# Editing a minibinder against a STAS-like domain

The target, a STAS-like domain-containing protein from Alteromonadales: MTKKIIKVVGWHATPKFRFKSEYEFSGEVFRDDVLVPALRENEHVHVDLTGYNRYGPSFIDEAFANIIRKGIFSPEYLEEHLSYSHEHLPRVVEQIDQKIDKARKEKSKG

The starting design, a minibinder of 68 residues: QPRPLSDEQGLALMQALEANPGTAEAQAAYARFEELDYRPSGASAEVRQRIEDQIDQEAADLYDRLLQ

Predicted complex (target, then binder):
């Protein structure tokens, strides 16, 4: 079993915003360049969000929830193969869970 | 000029908000940070920097009110 740990601040200290056109270290870039390739190459990926304190909802939604909306992976695949944590701020994890759940519900209605 | 919080101060602020998330002040803070997060679409580099400076200033003001 292959498992990869991604430290977000190891990729960039201040990840923010949604689109690549807005910022090089945005949610779109993290998803496309880091998270999705890791999920394709490993049986499990854990994203450690510790070290940054103000993840915005646009970053979270684009990096995690839009994986489902764009059809890159199913919600069931992410539930099995993706985990995430923040050592100090449990609300960050709750926000990711909420955004993924919203995208899952939208997809099941369409 | 913006007054960005240190990493330690920024963490303390966010932990204070998460400790009392149902208060009017915590809810207002979350809503304001979310509002500023939605402004960057199509914005120039100058406008994006101005938004970041505003976020830094509002976070510092909130830190002073809650933790100083």
């Amino acid at each position: 079993m292959t498992k990869k740990i991604i430290k977000v601040v190891g990729w960039h200290a201040t990840p923010k915003f949604r689109f690549k056109s807005e910022y090089e270290f945005s949610g779109e870039v993290f998803r496309d360049d880091v998270l999705v390739p890791a999920l394709r190459e490993n049986e499990h990926v854990h994203v450690d969000l510790t070290g940054y304190n103000r993840y915005g909802p646009s970053f979270i939604d684009e990096a995690f929830a839009n994986i489902i909306r764009k059809g890159i992976f199913s919600p069931e695949y992410l539930e099995e193969h993706l985990s995430y944590s923040h050592e100090h701020l449990p609300r960050v994890v709750e926000q990711i869970d909420q955004k993924i759940d919203k995208a899952r519900k939208e997809k099941s209605k369409g | 000029q913006p007054r960005p919080l240190s990493d330690e101060q920024g963490l303390a602020l966010m932990q204070a908000l998460e400790a009392n998330p149902g208060t009017a002040e915590a809810q207002a803070a979350y809503a304001r940070f979310e509002e500023l997060d939605y402004r960057p679409s199509g914005a120039s580099a100058e406008v994006r920097q101005r938004i970041e400076d505003q976020i830094d200033q509002e976070a510092a003001d909130l830190y002073d009110r809650l933790l100083q």

The site on the target combined loop residues (Lys16, Phe17, Gly51, Asn53, Arg54, Gly56, His88 and Leu89) with helical ones, including Glu22, Pro57, Ser58, Pro90 and Arg91. The binder faced it with three helices. Each candidate was made from the working design, the best one so far, and compared with it. All structures and effects on binding described here came from computation, not experiment.

## Candidate 1

Changing Pro40 to Arg in the binder's second helix was expected to enhance affinity, and the edit was kept. Both side chains lay against the target's Phe17, and the differences arose around them. The binder's Ser41 and Gly42 backbone gained hydrogen bonds to the target's Arg18 and Glu22, respectively. Binder Arg48 reached Phe17 but lost its hydrogen bond to Glu22, while binder Met14 left the target's Asn53. Removing the rigid proline may have let the end of the helix settle better.

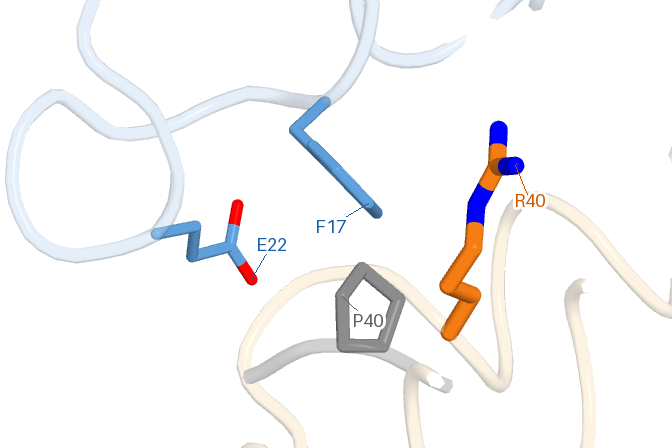
Pro40 to Arg near the target's Phe17 and Glu22, with the old side chain gray, the new one orange and target residues blue. Here and below, any dashes link polar atoms that lie close in one sampled model; some don't hold up in repeat predictions, and the text doesn't count them.

## Candidate 2

Asp37 to Glu, in the second helix, was expected to reduce affinity sharply and was discarded. The aspartate had rested on the target's Gly56, Pro57 and Ser58, hydrogen-bonding to both the backbone and side chain of Ser58. With glutamate, no reliable binding arrangement emerged. Since the charge was unchanged, the extra methylene probably spoiled a close geometric fit.

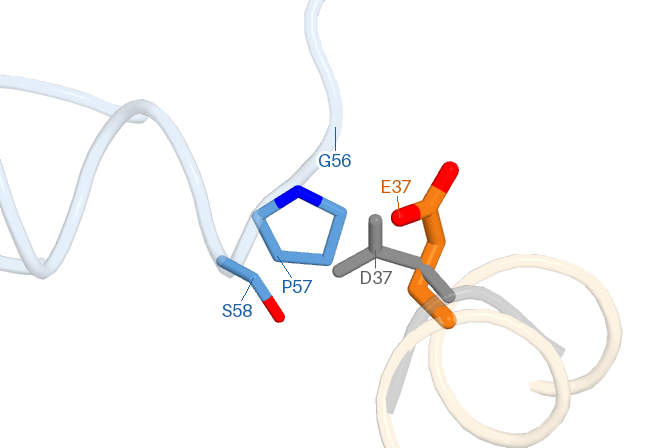
Asp37 to Glu beside the target's Gly56, Pro57 and Ser58.

## Candidate 3

With Asp37 to His and Arg40 to Leu, the modelled interaction got much weaker, and neither edit was retained. The binder could not be placed with confidence. Histidine was probably a poor substitute for a small carboxylate at the target's Ser58, although the change facing its Phe17 may also have mattered.

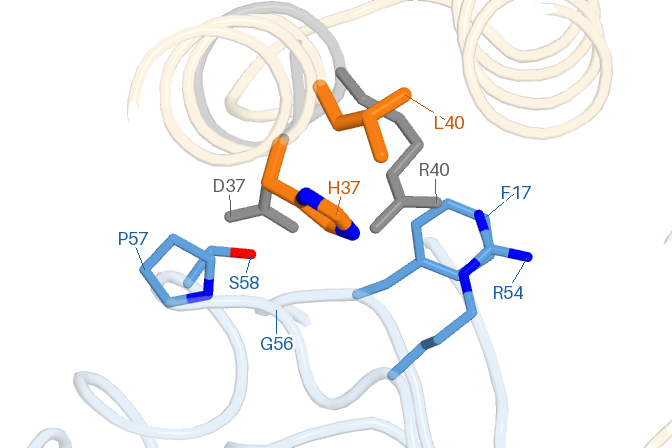
Asp37 to His and Arg40 to Leu, overlaid on the earlier pose, with the target's Phe17, Arg54 and Gly56 to Ser58.

## Candidate 4

Ile55 to Glu, in the third helix, came out ahead in the prediction and entered the working design. Isoleucine had only grazed the target's Arg54, whereas glutamate lay along it and formed a salt bridge, joining the binder's Asp56. Pairing with that positive charge apparently outweighed the loss of the hydrogen bond from binder Ser41 to target Arg18.

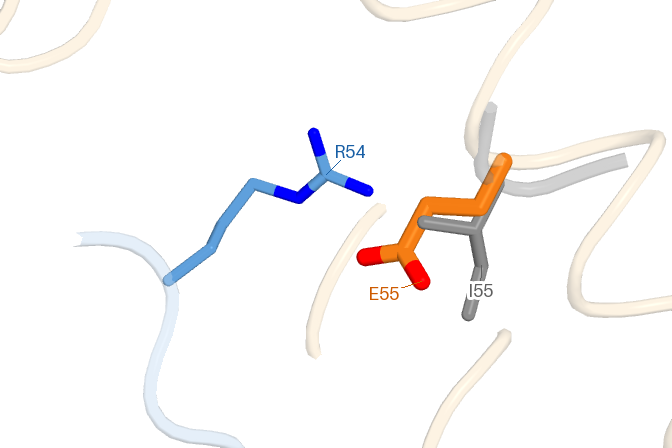
Ile55 to Glu next to the target's Arg54.

## Candidate 5

Glu18 to Gln together with Glu52 to Arg was computed to be highly unfavorable, so the working design stood. In the first helix, Gln18 kept the hydrogen bond to the backbone of the target's Arg91 and added one to that of His88. In the third, Arg52 replaced a salt bridge to the target's Lys16 with a like charge, and binder Arg48 slipped off target Phe17. The charge reversal was the likelier cause, though it was not tested alone.

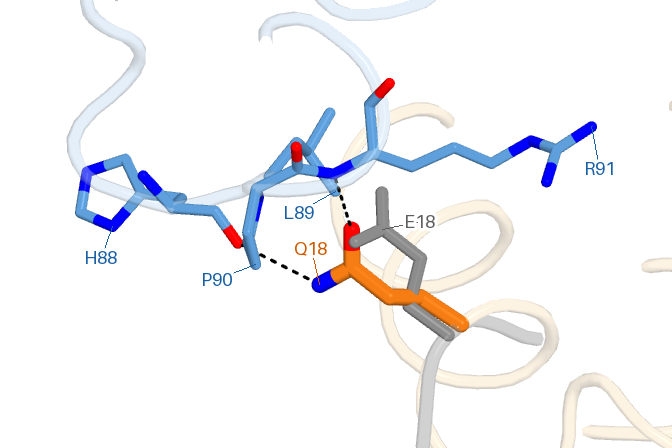
Glu18 to Gln with the target's His88, Leu89, Pro90 and Arg91.

## Candidate 6

A candidate carrying Leu11 to Ala, Glu52 to Asp and Ala59 to Gly was expected to be a far weaker binder and was set aside. Its position on the target was uncertain. Every edit shortened a side chain: Leu11 had nestled against the target's Asn53, His88 and Leu89, Glu52 had reached Lys16 and Phe17, and Ala59 had brushed Arg54. Lost packing, shorter reach and a glycine-loosened helix could each have contributed.

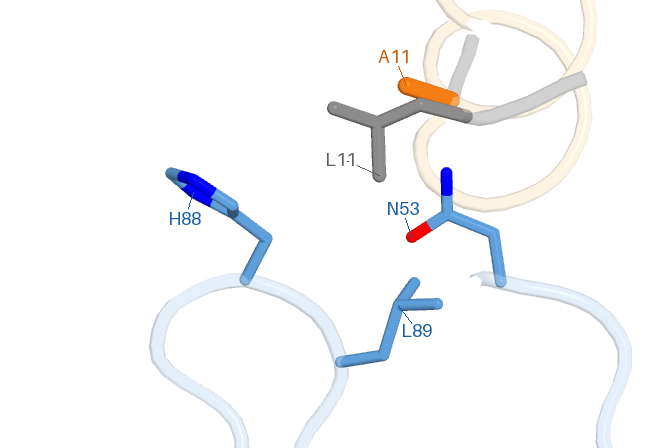
Leu11 to Ala, superimposed on the earlier pose, with the target's Asn53, His88 and Leu89.

## Candidate 7

Met14 to Val, Glu18 to Tyr and Glu52 to Leu came out far behind in the prediction and were dropped. No dependable model of the complex resulted. Valine lacked the reach of the methionine, which had touched the target's Asn53, Arg54 and Leu89. The other edits removed acids beside the target's Arg91 and Lys16, and the individual costs could not be separated.

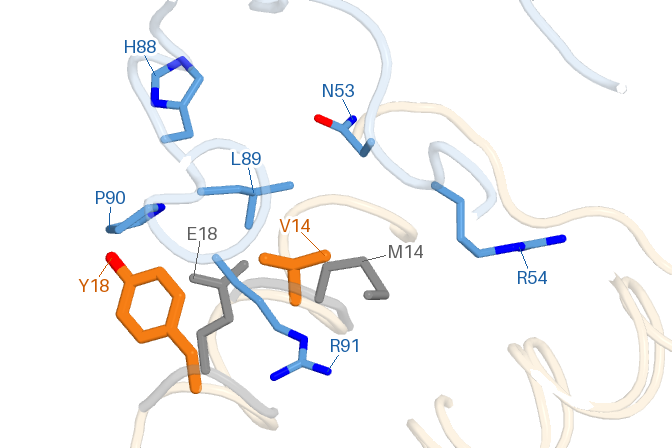
Glu18 to Tyr and Met14 to Val, laid onto the earlier pose, near the target's Asn53, Arg54 and His88 to Arg91.

## Candidate 8

The modelled interaction got stronger with Asp7 to Gln and Gly10 to Asp, and both were carried forward. Early in the first helix, Asp7 had hardly met the target's Asn53, and Gly10 had made no lasting contact. Gln7 now hydrogen-bonded to the backbone of the target's Gly51, while Asp10 formed a hydrogen bond with Asn53 and a salt bridge with Arg54. Idle positions had found polar partners, and either or both may have supplied the gain.

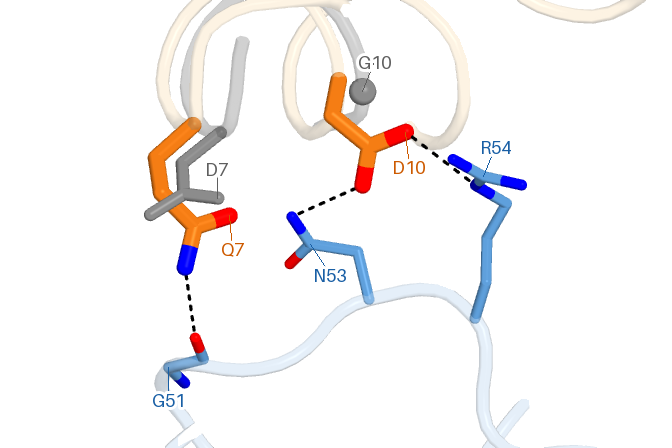
Asp7 to Gln and Gly10 to Asp facing the target's Gly51, Asn53 and Arg54.

## Candidate 9

Gln7 to Arg, Arg48 to Tyr and Asp56 to Ala were together expected to reduce affinity greatly, and none was kept. Arg7 preserved the bond to the target's Gly51 and added a backbone hydrogen bond to Asn53. The third helix, however, lost ground: Tyr48 touched the target's Phe17 but not Glu22, Ala56 gave up the salt bridge to Arg54, and binder Glu52 left Phe17. The forfeited polar contacts plausibly dominated.

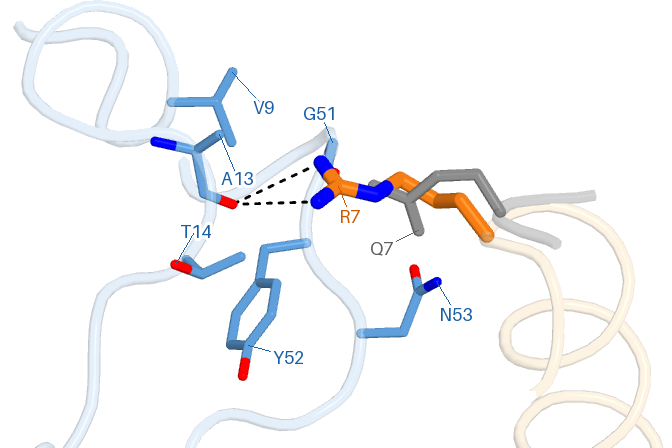
Gln7 to Arg among target residues including Gly51, Tyr52 and Asn53.

## Candidate 10

Combining Glu18 to Ile, Asp37 to Ser and Arg48 to Lys gave what was expected to be a much weaker binder, leaving the working design unchanged. The prediction offered no trustworthy placement. The original residues had hydrogen-bonded to the target's backbone at Arg91, Ser58 and Glu22, respectively, so an attachment point on every binder helix had been altered at once.

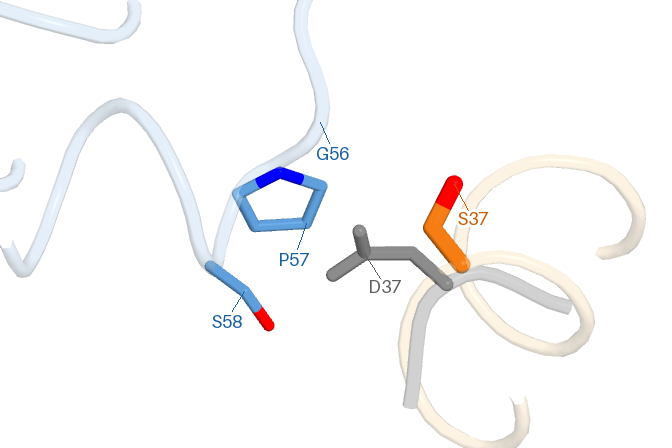
Asp37 to Ser, overlaid on the earlier pose, beside the target's Gly56, Pro57 and Ser58.

## Candidate 11

Glu34 to Leu, Ser41 to His and Glu52 to Ser were computed to be strongly unfavorable as a set and were rejected. Leu34 maintained the second helix's contact with the target's Pro57, and His41, in a loop, gained one with Phe19. Ser52 lost the salt bridge to the target's Lys16 and scarcely reached Phe17. Suspicion again fell on binder position 52, without proof.

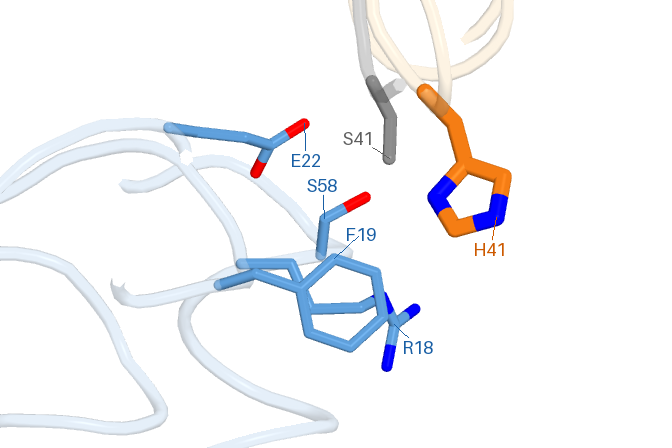
Ser41 to His near the target's Arg18, Phe19, Glu22 and Ser58.

## Candidate 12

Under Glu18 to Gln and Asp37 to Glu, the modelled interaction became far weaker, and the pair was dropped. Gln18 bonded to the target's backbone at His88 and Arg91. Glu37 still lay against the target's Gly56 to Ser58 but made no hydrogen bonds to Ser58, and binder Glu52 lost touch with target Phe17. This supported the inference from candidate 2 that length mattered at position 37.

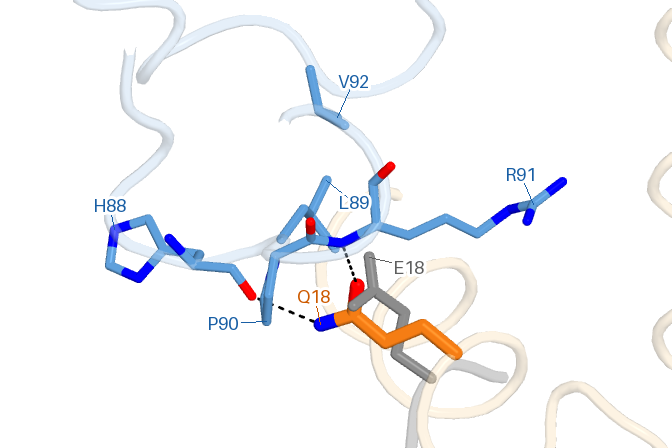
Glu18 to Gln alongside target residues His88 to Val92.

## Candidate 13

Pro4 to Arg, Ala16 to Phe and Pro21 to Glu were jointly expected to enhance affinity, and all joined the working design. None of these binder positions had held a steady contact before. Arg4 and Phe16 still had none, and Glu21, in a loop, came near the like charge of the target's Glu94. Binder Glu18 did gain contact with target Pro90, but the contacts left the improvement largely unexplained.

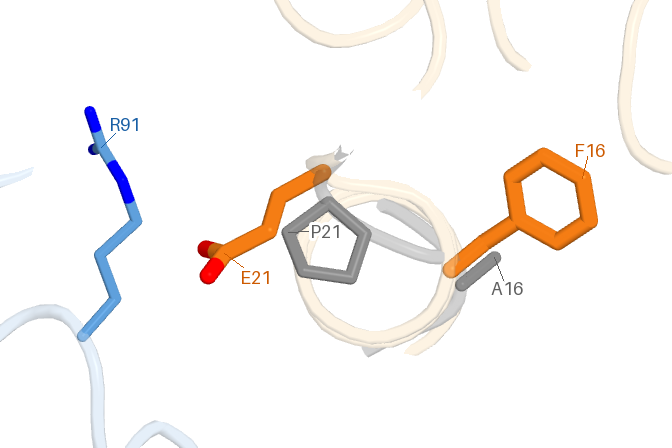
Pro21 to Glu and Ala16 to Phe, shown with the target's Arg91.

## Candidate 14

Leu11 to Tyr fell far behind in the prediction, so leucine stayed. Tyrosine touched and hydrogen-bonded to the target's His88 but abandoned Asn53 and Leu89. The binder's Gln7 and Phe33 lost their respective contacts with target Gly51 and Arg54, while its Asp10 pressed against Arg54 and its Tyr38 bonded to target Lys99. The larger ring appeared to shift the binder, at a cost the new contacts did not repay.

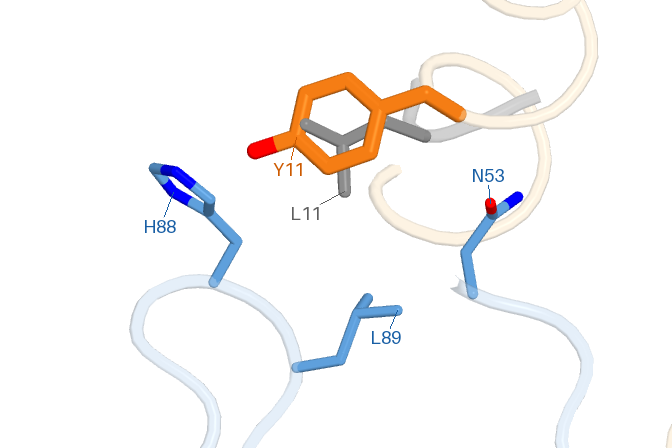
Leu11 to Tyr with the target's Asn53, His88 and Leu89.

## Candidate 15

A large drop in affinity was expected from Glu34 to Lys, which was not adopted. Glutamate had leaned on the target's Pro57, and with lysine no convincing complex was found. No salt bridge had been listed among its contacts, but a positive charge may have been unwelcome on a surface bearing the target's Arg54 and Arg91.

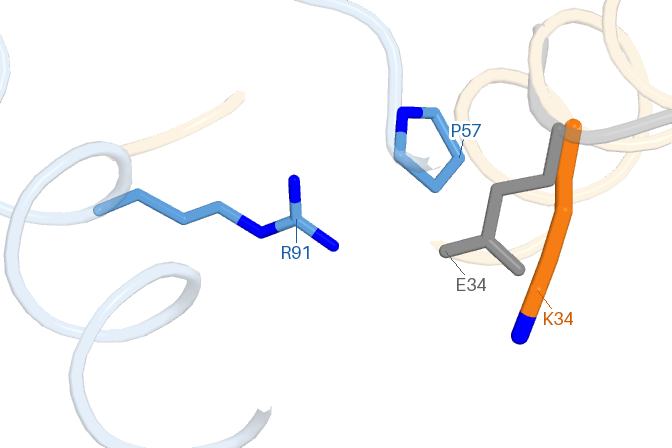
Glu34 to Lys, superimposed on the earlier pose, with the target's Pro57 and Arg91.

## Candidate 16

Glu21 to Asp, Glu34 to Asn and Ala59 to Val came out about level in the prediction, and the working design was retained. Asp21 avoided the target's Glu94, Asn34 only skimmed Pro57, and Val59 made fuller contact with Arg54. Meanwhile, binder Phe33 and Glu55 no longer nestled against Arg54, and binder Glu18 left target Pro90. Gains and losses may have cancelled, and an acid at position 34 was evidently dispensable in this combination.

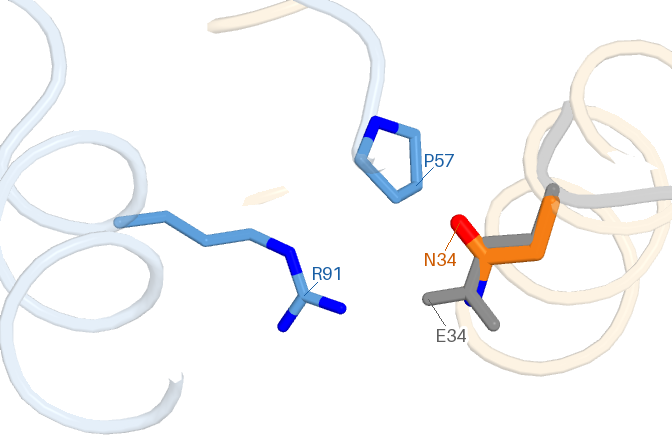
Glu34 to Asn near the target's Pro57 and Arg91.

## Candidate 17

Gln7 to Tyr, Met14 to Arg and Glu18 to Gln left the expected affinity essentially unchanged and were not carried forward. Tyr7 traded a hydrogen bond for packing against the target's Gly51 and Asn53, and Gln18 preserved glutamate's contacts. Arg14 still touched the target's Leu89 but brought a like charge near Arg54, which drew against binder Asp10 and parted from Phe33 and Glu55. The contacts did not explain why losing the Glu55 salt bridge carried no net cost.

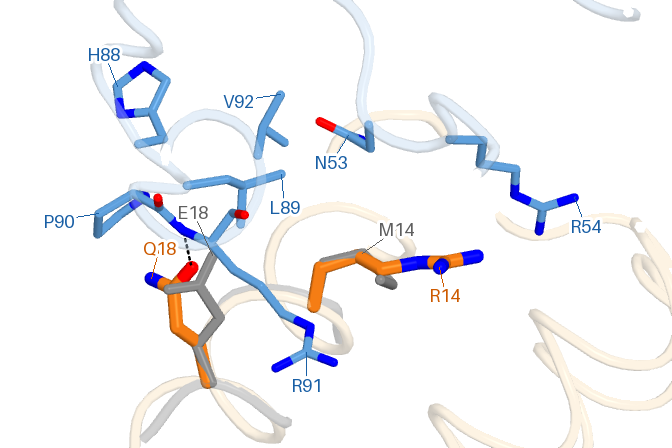
Glu18 to Gln and Met14 to Arg with the target's Asn53, Arg54 and His88 to Val92.

## Candidate 18

With Glu18 to Asp and Asp37 to Arg, the candidate was expected to be a much weaker binder and was discarded. The shorter Asp18 touched only the target's Arg91 and lost the backbone hydrogen bond. Arg37 left the target's Gly56 to Ser58 for Arg54. The binder's Gln7, Phe33 and Gly42 also lost contacts, suggesting that the disturbance had spread across the interface.

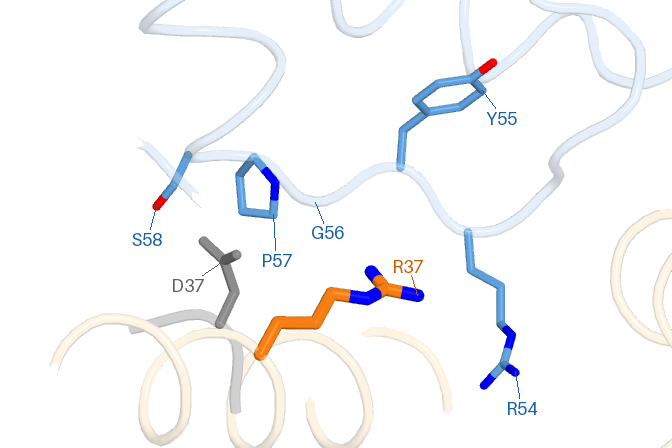
Asp37 to Arg with target residues Arg54 to Ser58.

## The final design

Candidate 13 was the best overall, with a confidently modelled interface, and was expected to be a far stronger binder than the start. It carried Pro4 to Arg, Asp7 to Gln, Gly10 to Asp, Ala16 to Phe, Pro21 to Glu, Pro40 to Arg and Ile55 to Glu.

Its sequence: QPRRLSQEQDLALMQFLEANEGTAEAQAAYARFEELDYRRSGASAEVRQRIEDQEDQEAADLYDRLLQ

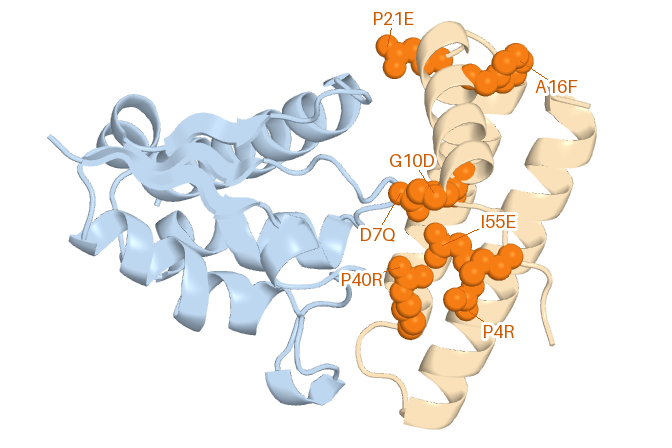
The whole final complex, with the target pale blue, the binder pale orange and side chains that differ from the start as orange spheres.

## What the target wanted

The predictions favored aspartate at binder position 37, hydrogen-bonded to the target's Ser58, and leucine at 11, fitted against Asn53, His88 and Leu89. Every replacement at either position accompanied a large predicted loss, with Glu37 and Tyr11 each sufficient alone.

They also favored acids facing the target's basic residues: binder Asp10, Glu55 and Asp56 around Arg54, and Glu52 at Lys16. Only Glu55 was tested by itself, and its salt bridge could be lost without net cost in one combination. Arginine was preferred to proline at binder position 40, beside the target's Phe17. Binder Gln7, Arg48 and a glutamate or glutamine at 18 supplied hydrogen bonds to the target's backbone, while Met14 covered its Leu89.

The changes to avoid, by these predictions, were a different side chain at binder position 37, a bulky ring at 11 and a positive charge at 34. Evidence from combined edits also argued against shortening the side chain at 11 or 18 and against replacing Glu52.